The target is the potassium transporter TrkA from Actinomycetes, possibly a single domain of it, with the sequence: MDITRTTVPGVGVVHHFLTRGGQRFGVLLDQAGLRSLLLYGPDDPDVPVDRIALEHDEADQIAEVLHSAPIADRLASLERRLAELHGGSA

The starting design is an 88-residue minibinder with the sequence: SKEKVKQLVDVFLDFISQFEELEDLKKEFKEYVKENSDKKIISYFMIFLLQTPDLNEEKAKNNPLFKVLLKEKEKAKELKEKIKKILS

The two are predicted to dock like this:
Amino acid sequence: MDITRTTVPGVGVVHHFLTRGGQRFGVLLDQAGLRSLLLYGPDDPDVPVDRIALEHDEADQIAEVLHSAPIADRLASLERRLAELHGGSA
Amino acid sequence: SKEKVKQLVDVFLDFISQFEELEDLKKEFKEYVKENSDKKIISYFMIFLLQTPDLNEEKAKNNPLFKVLLKEKEKAKELKEKIKKILS
């Protein structure tokens, strides 16, 4: 997946995503830290046509749904990594 | 087109030049125009327009441009209408 980052003067930062299937979307992070999704139409792949504003908790909920591994499994993996760093290969 | 981009840039610079608190934005925006393609400049103005329907004091707290847009409602409305017309 192609990801590019653009600072947008006076607005915030946009991450542009191009999937291997050729679909585009964006994530806008404004200067207040609020996140939005940018939607692109078929006519101009570089110019957004719509925006979905997200509250902080809504953005976090979407991120958790998109995660491929449950939080319990991620925690277990981190605990193993920390044990390896502190105690060698235990 | 190049003519649309020139009109958009001129309209926006005329607006932000009216406000001393936007001098840093003015410099940053001029560099952005120099360093980016016409399509990216058009994209900038679409993102700008898409931000304005839900603009509020929380979003403007640390954003000089949004503070001016909230304070100067009639000028902000005129700016947005000019940009929409050029983009249409």

The site combines strands and loops of the target. The binder's second helix rests against a target loop containing Pro9 and Gly10. Its third helix runs along target residues Asp46 to Arg51 and also reaches Val8, Val11, Leu28 and Leu38. Later parts of the binder meet target Asp30, Gln31 and Leu34. All structures and changes in binding described here are computed predictions, and none is a measurement. Each trial makes one substitution in the baseline, the best design up to that point.

In the first trial, serine in place of Gln51, in the binder's third helix, is predicted to strengthen the interaction with the target. The glutamine lies against target Val11, Leu28 and Arg51 and forms a hydrogen bond with that arginine. Serine gives up the bond and only grazes these residues, while binder Ile47 gains contact with target Val8. A plausible reading is that the glutamine is too bulky here, and a smaller side chain lets the helix settle against the target. Ser51 is carried into the baseline.

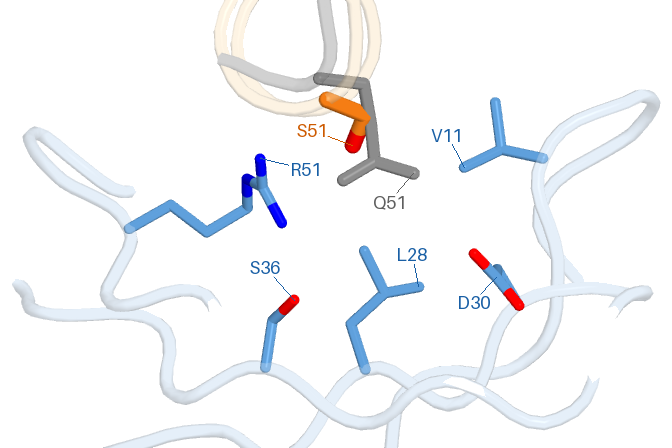
Serine in place of binder Gln51 near target Val11, Leu28 and Arg51, with the old side chain in gray, the new one in orange and target residues in blue. Throughout, dashed lines are the polar contacts of just the one model drawn; the text follows the consensus of the predictions, so the two can differ.

As far as predicted binding goes, isoleucine in place of the neighboring Leu50 is highly detrimental. The binder's leucine lies along target Pro48, Val49, Asp50 and Arg51, and its backbone forms a hydrogen bond with the arginine. Isoleucine keeps that bond but loses Val49, and binder Ile42 loses its contact with target Val47. The two side chains are equally large and hydrophobic, so shape is the likely cause: isoleucine branches next to the backbone and may hold the helix slightly off the target. Leu50 stays.

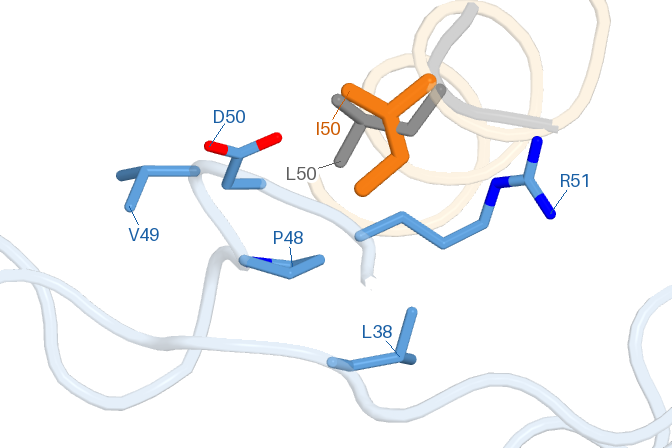
Isoleucine in place of binder Leu50, with target Leu38 and Pro48 to Arg51.

With arginine in place of Lys59, in the binder's fourth helix, predicted binding improves. In the baseline, the lysine touches target Leu34 and sits near the like charge of target Arg51, but lacks the salt bridge to target Asp30 that it makes in the starting design. Arginine has the same neighbors and restores the bridge. Its longer reach and broad guanidinium group probably make the carboxylate easier to engage. Arg59 joins Ser51 in the baseline.

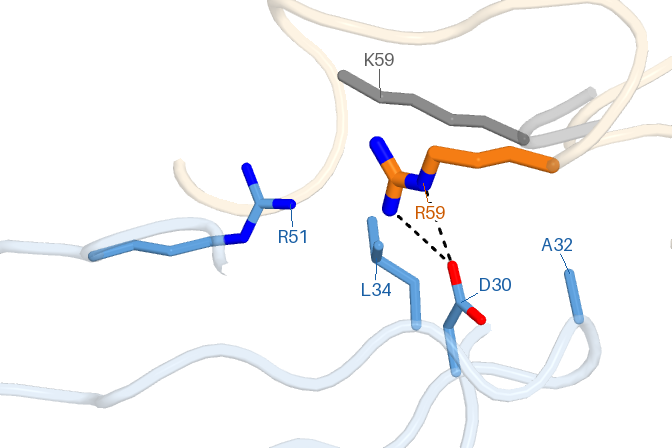
Arginine in place of binder Lys59, with target Asp30, Leu34 and Arg51.

Given methionine in place of Leu50, the binder is expected to fall short of the baseline. Methionine keeps the leucine's contacts from target Pro48 to Arg51, including the backbone hydrogen bond, but binder Ile47 no longer reaches target Val8. The longer, more flexible side chain may cover the same surface while seating the helix less well. The loss is smaller than with isoleucine, and the leucine is retained.

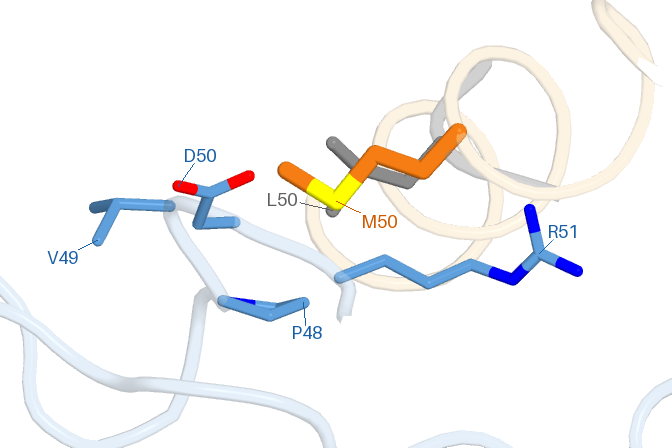
Methionine in place of binder Leu50, with target Pro48 to Arg51.

With glutamine in place of Leu50, the modelled binder holds the target far less avidly. Glutamine still touches target Asp50 and Arg51 and keeps the backbone hydrogen bond, but it trades the leucine's nonpolar contact with Pro48 and Val49 for hydrogen bonds to their backbone. Such bonds must repay the cost of stripping water from polar groups, and here they apparently do not make up for the lost packing. The baseline is unchanged.

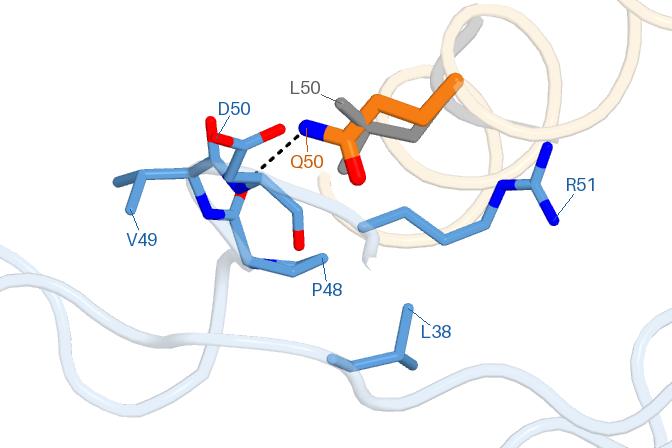
Glutamine in place of binder Leu50, with target Leu38 and Pro48 to Arg51.

Alanine in place of Ser51 is predicted to leave the interaction with the target much as it is. Like serine, alanine makes only marginal contact with target Val11, Leu28 and Arg51. The serine hydroxyl thus seems dispensable, which supports small size as the reason for the gain in the first trial. With no clear advantage for alanine, Ser51 stays.

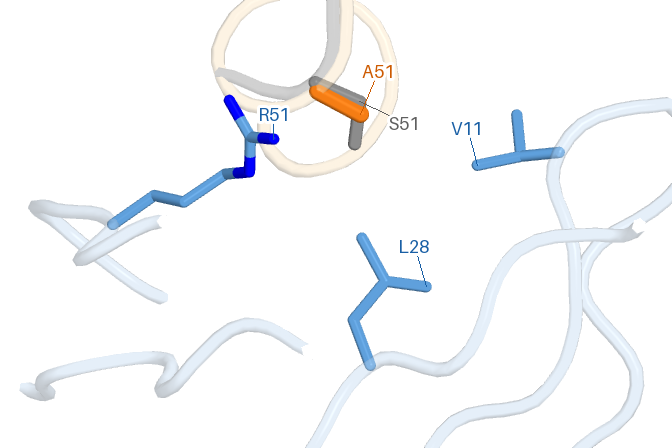
Alanine in place of binder Ser51, with target Val11, Leu28 and Arg51.

In terms of computed binding, tryptophan in place of Tyr44, in the binder's third helix, is about neutral. The tyrosine rests on target Val8 and Pro9 and forms a hydrogen bond with the Pro9 backbone. Tryptophan no longer packs against the proline, but keeps both the Val8 contact and the bond. Either side chain offers an aromatic surface together with a hydrogen-bond donor, which may be why they are interchangeable. The baseline keeps Tyr44.

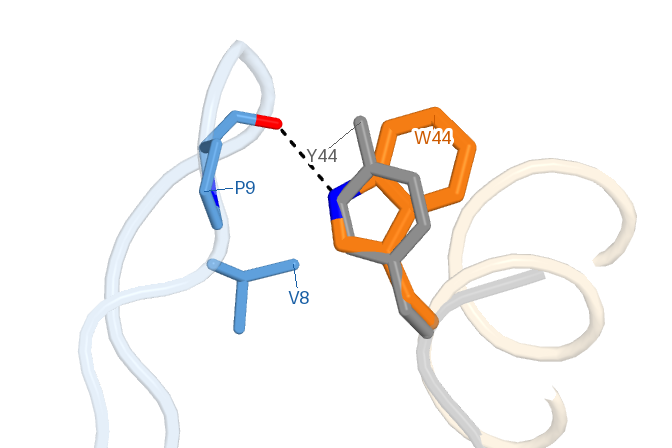
Tryptophan in place of binder Tyr44, with target Val8 and Pro9.

Predicted binding is essentially preserved with leucine in place of Ile42, earlier in the same helix. The isoleucine touches target Val47, whereas the leucine has no consistent contact with the target. This contact therefore appears to contribute little, and its loss alone is unlikely to explain the large effect of isoleucine at binder position 50. The substitution is not carried forward.

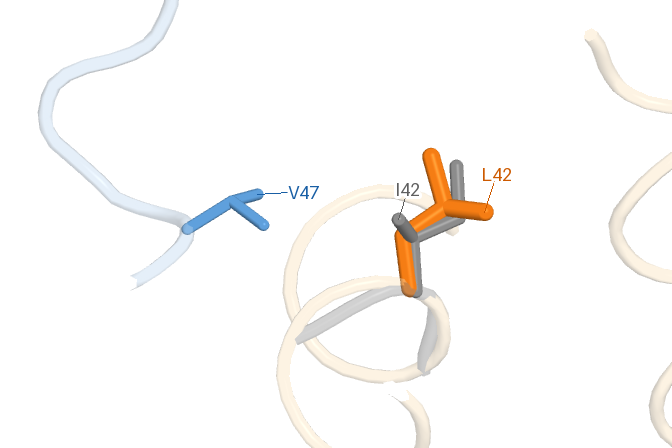
Leucine in place of binder Ile42, with target Val47.

Given phenylalanine in place of Ser51, the variant is expected to bind far more weakly than the baseline. The ring presses against target Val11, Leu28 and Arg51, which the serine only brushes. Although valine and leucine are natural partners for an aromatic group, the added contact brings no benefit. The likely explanation is that the space is too shallow for a rigid ring, which then hinders the fit of the helix. Ser51 is retained.

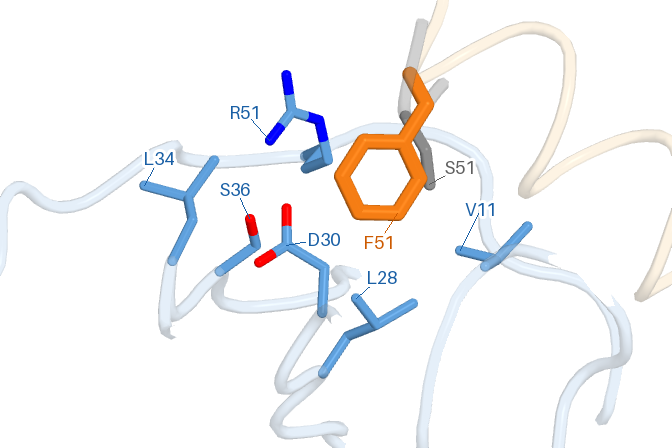
Phenylalanine in place of binder Ser51, with target Val11, Leu28, Asp30 and Arg51.

With tryptophan in place of Glu28, in the binder's second helix, the predicted interaction is far weaker. The glutamate lies against target Pro9. The variant cannot be placed on the target with confidence, so its contacts offer no explanation. The indole may be too large to fit beside the loop, but this is conjecture. The baseline keeps Glu28.

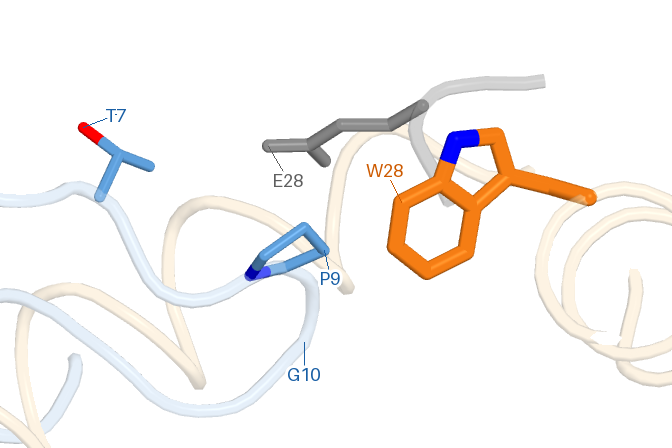
Tryptophan in place of binder Glu28, with the variant laid onto the baseline's pose beside target Thr7, Pro9 and Gly10.

Glutamine in place of Ser51, which restores the starting residue, is predicted to weaken the interaction. The glutamine again fills the space against target Val11, Leu28 and Arg51, this time without the hydrogen bond to the arginine. The preference for serine therefore holds with binder Arg59 present, and the serine stays. Across the variants at this position, the small residues do best, flexible glutamine does worse and bulky phenylalanine is strongly disfavored.

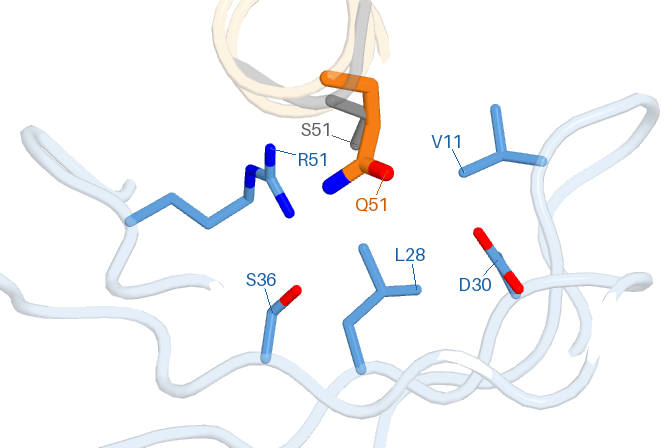
Glutamine in place of binder Ser51, with target Val11, Leu28, Asp30 and Arg51.

As far as modelled binding goes, tryptophan in place of Glu58, in the binder's fourth helix, is roughly neutral. The glutamate just reaches target Ala32, while the tryptophan lies against Ala32, Leu34 and His56. This position at the edge of the interface seems to have room for a large side chain, but the contacts do not show why the extra packing yields no gain. Glu58 remains in the baseline.

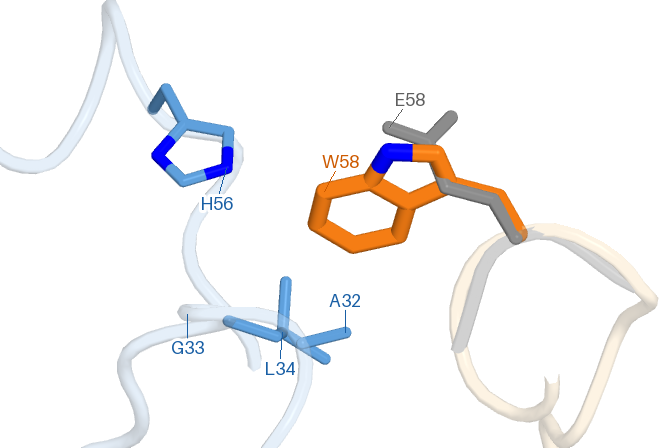
Tryptophan in place of binder Glu58, with target Ala32, Leu34 and His56.

With arginine in place of Lys39, in the binder's third helix, computed binding stays about the same. The lysine rests against target Asp46 and forms a salt bridge with it. Arginine bridges to both Asp44 and Asp46 but loses the close packing. Either positive charge suits this acidic loop, and the added bridge may be worth little because it is probably exposed to water. Lys39 is kept.

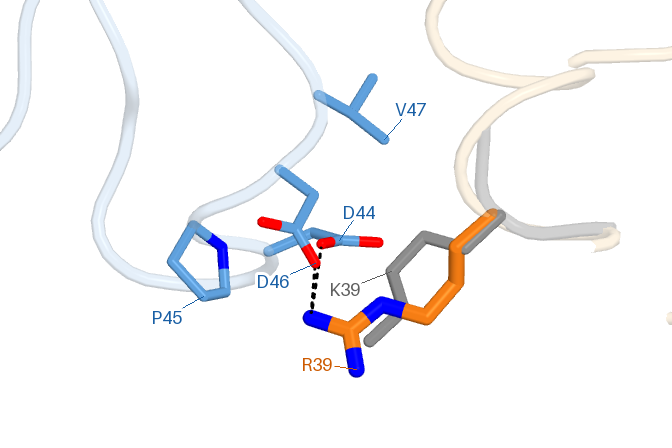
Arginine in place of binder Lys39, with target Asp44 and Asp46.

Given glutamate in place of Tyr44, the variant is expected to fall far below the baseline. Glutamate still touches target Val8 and gains a hydrogen bond to Thr6, but loses both the packing against Pro9 and the bond to its backbone. Binder Ile47 and Phe48 pick up contacts with target Val14 and Val11, respectively, without making up the deficit. Since tryptophan also gives up the proline packing at no clear cost, the more likely causes are the missing aromatic ring, the lost backbone bond and a charge placed beside a nonpolar surface. Tyr44 stays.

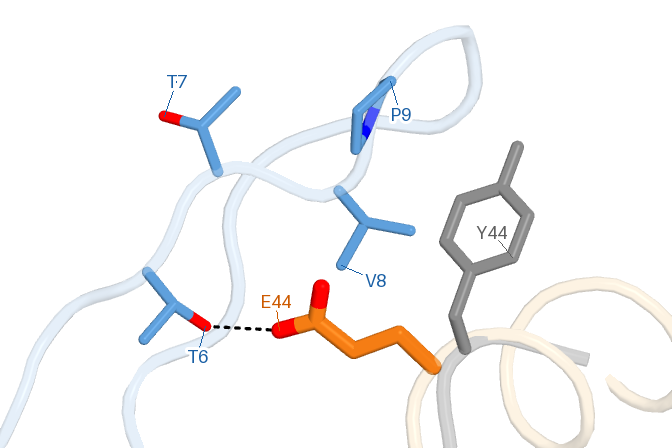
Glutamate in place of binder Tyr44, with target Thr6, Val8 and Pro9.

With tryptophan in place of Leu25, in the binder's second helix, predicted binding is much weaker. The leucine touches target Pro9, and the tryptophan extends that contact to Gly10. The contacts alone do not account for the drop. The indole may crowd the loop or disturb the binder's own packing around it. The baseline keeps Leu25.

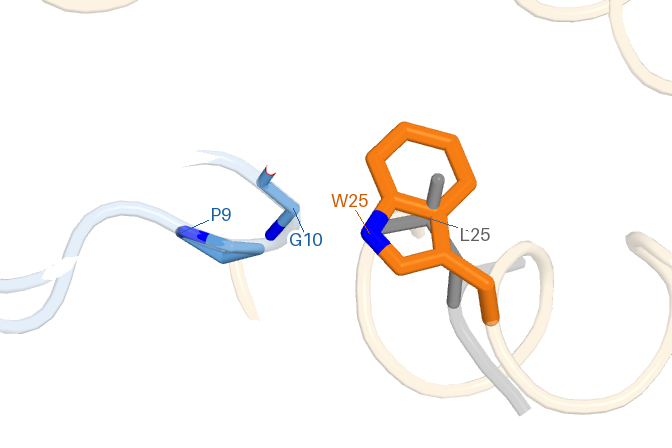
Tryptophan in place of binder Leu25, with target Pro9 and Gly10.

Histidine in place of Ser43, in the binder's third helix, is predicted to weaken the interaction with the target. The serine forms a hydrogen bond with the backbone of target Asp46 and touches Val47. Histidine loses both and leans on target Pro48, while binder Ile47 loses its own contact with that proline. A short hydroxyl side chain appears to suit this close approach to the target backbone better than a ring does. Ser43 is retained.

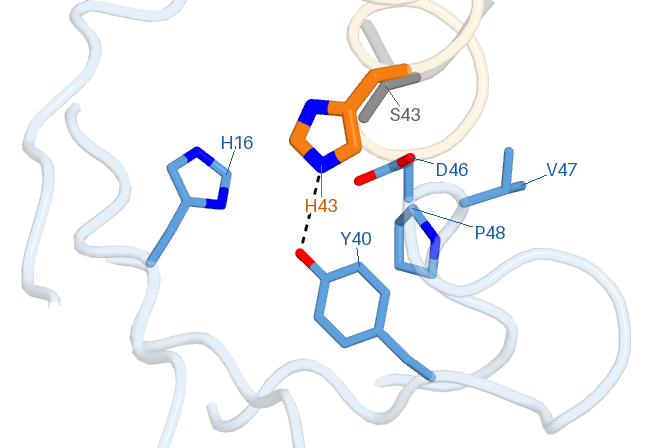
Histidine in place of binder Ser43, with target Asp46, Val47 and Pro48.

The best design overall carries serine in place of Gln51 and arginine in place of Lys59. It is predicted to bind far better than the starting design, and its interface is modelled with confidence. Its sequence is: SKEKVKQLVDVFLDFISQFEELEDLKKEFKEYVKENSDKKIISYFMIFLLSTPDLNEERAKNNPLFKVLLKEKEKAKELKEKIKKILS

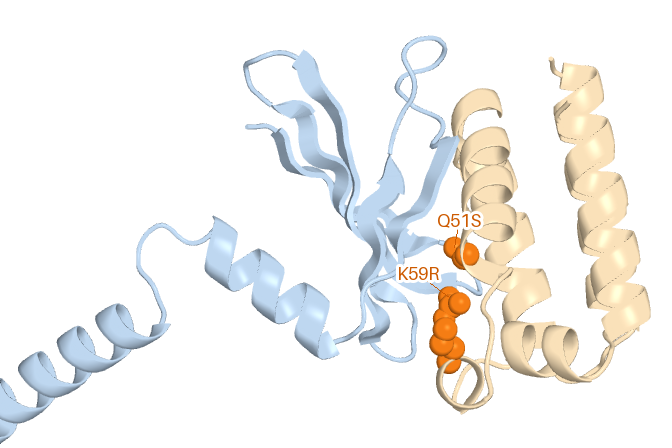
The final complex, with the target in pale blue, the binder in pale orange and the side chains that differ from the start as orange spheres.

For this target, the predictions favor a binder whose third helix sits close against the surface. Binder position 50 does best with leucine along target Pro48 to Arg51, and position 51 with a small residue, serine or alanine, opposite target Val11 and Leu28. Position 44 suits an aromatic hydrogen-bond donor, tyrosine or tryptophan, at target Val8 and Pro9, and position 43 suits serine at the Asp46 backbone. Binder Met46 and Ile47 supply further nonpolar contact, although neither is varied here. Around this core, arginine at binder position 59 is favored for pairing with target Asp30, either lysine or arginine at position 39 matches the acidic loop, and positions 42 and 58 tolerate the substitutions tried.

The predictions disfavor bulk at binder position 51, histidine at 43, glutamate at 44, isoleucine, methionine or glutamine at 50, and tryptophan at 25 or 28 beside target Pro9. They favor side chains that fit the available space over those that simply touch more of the target.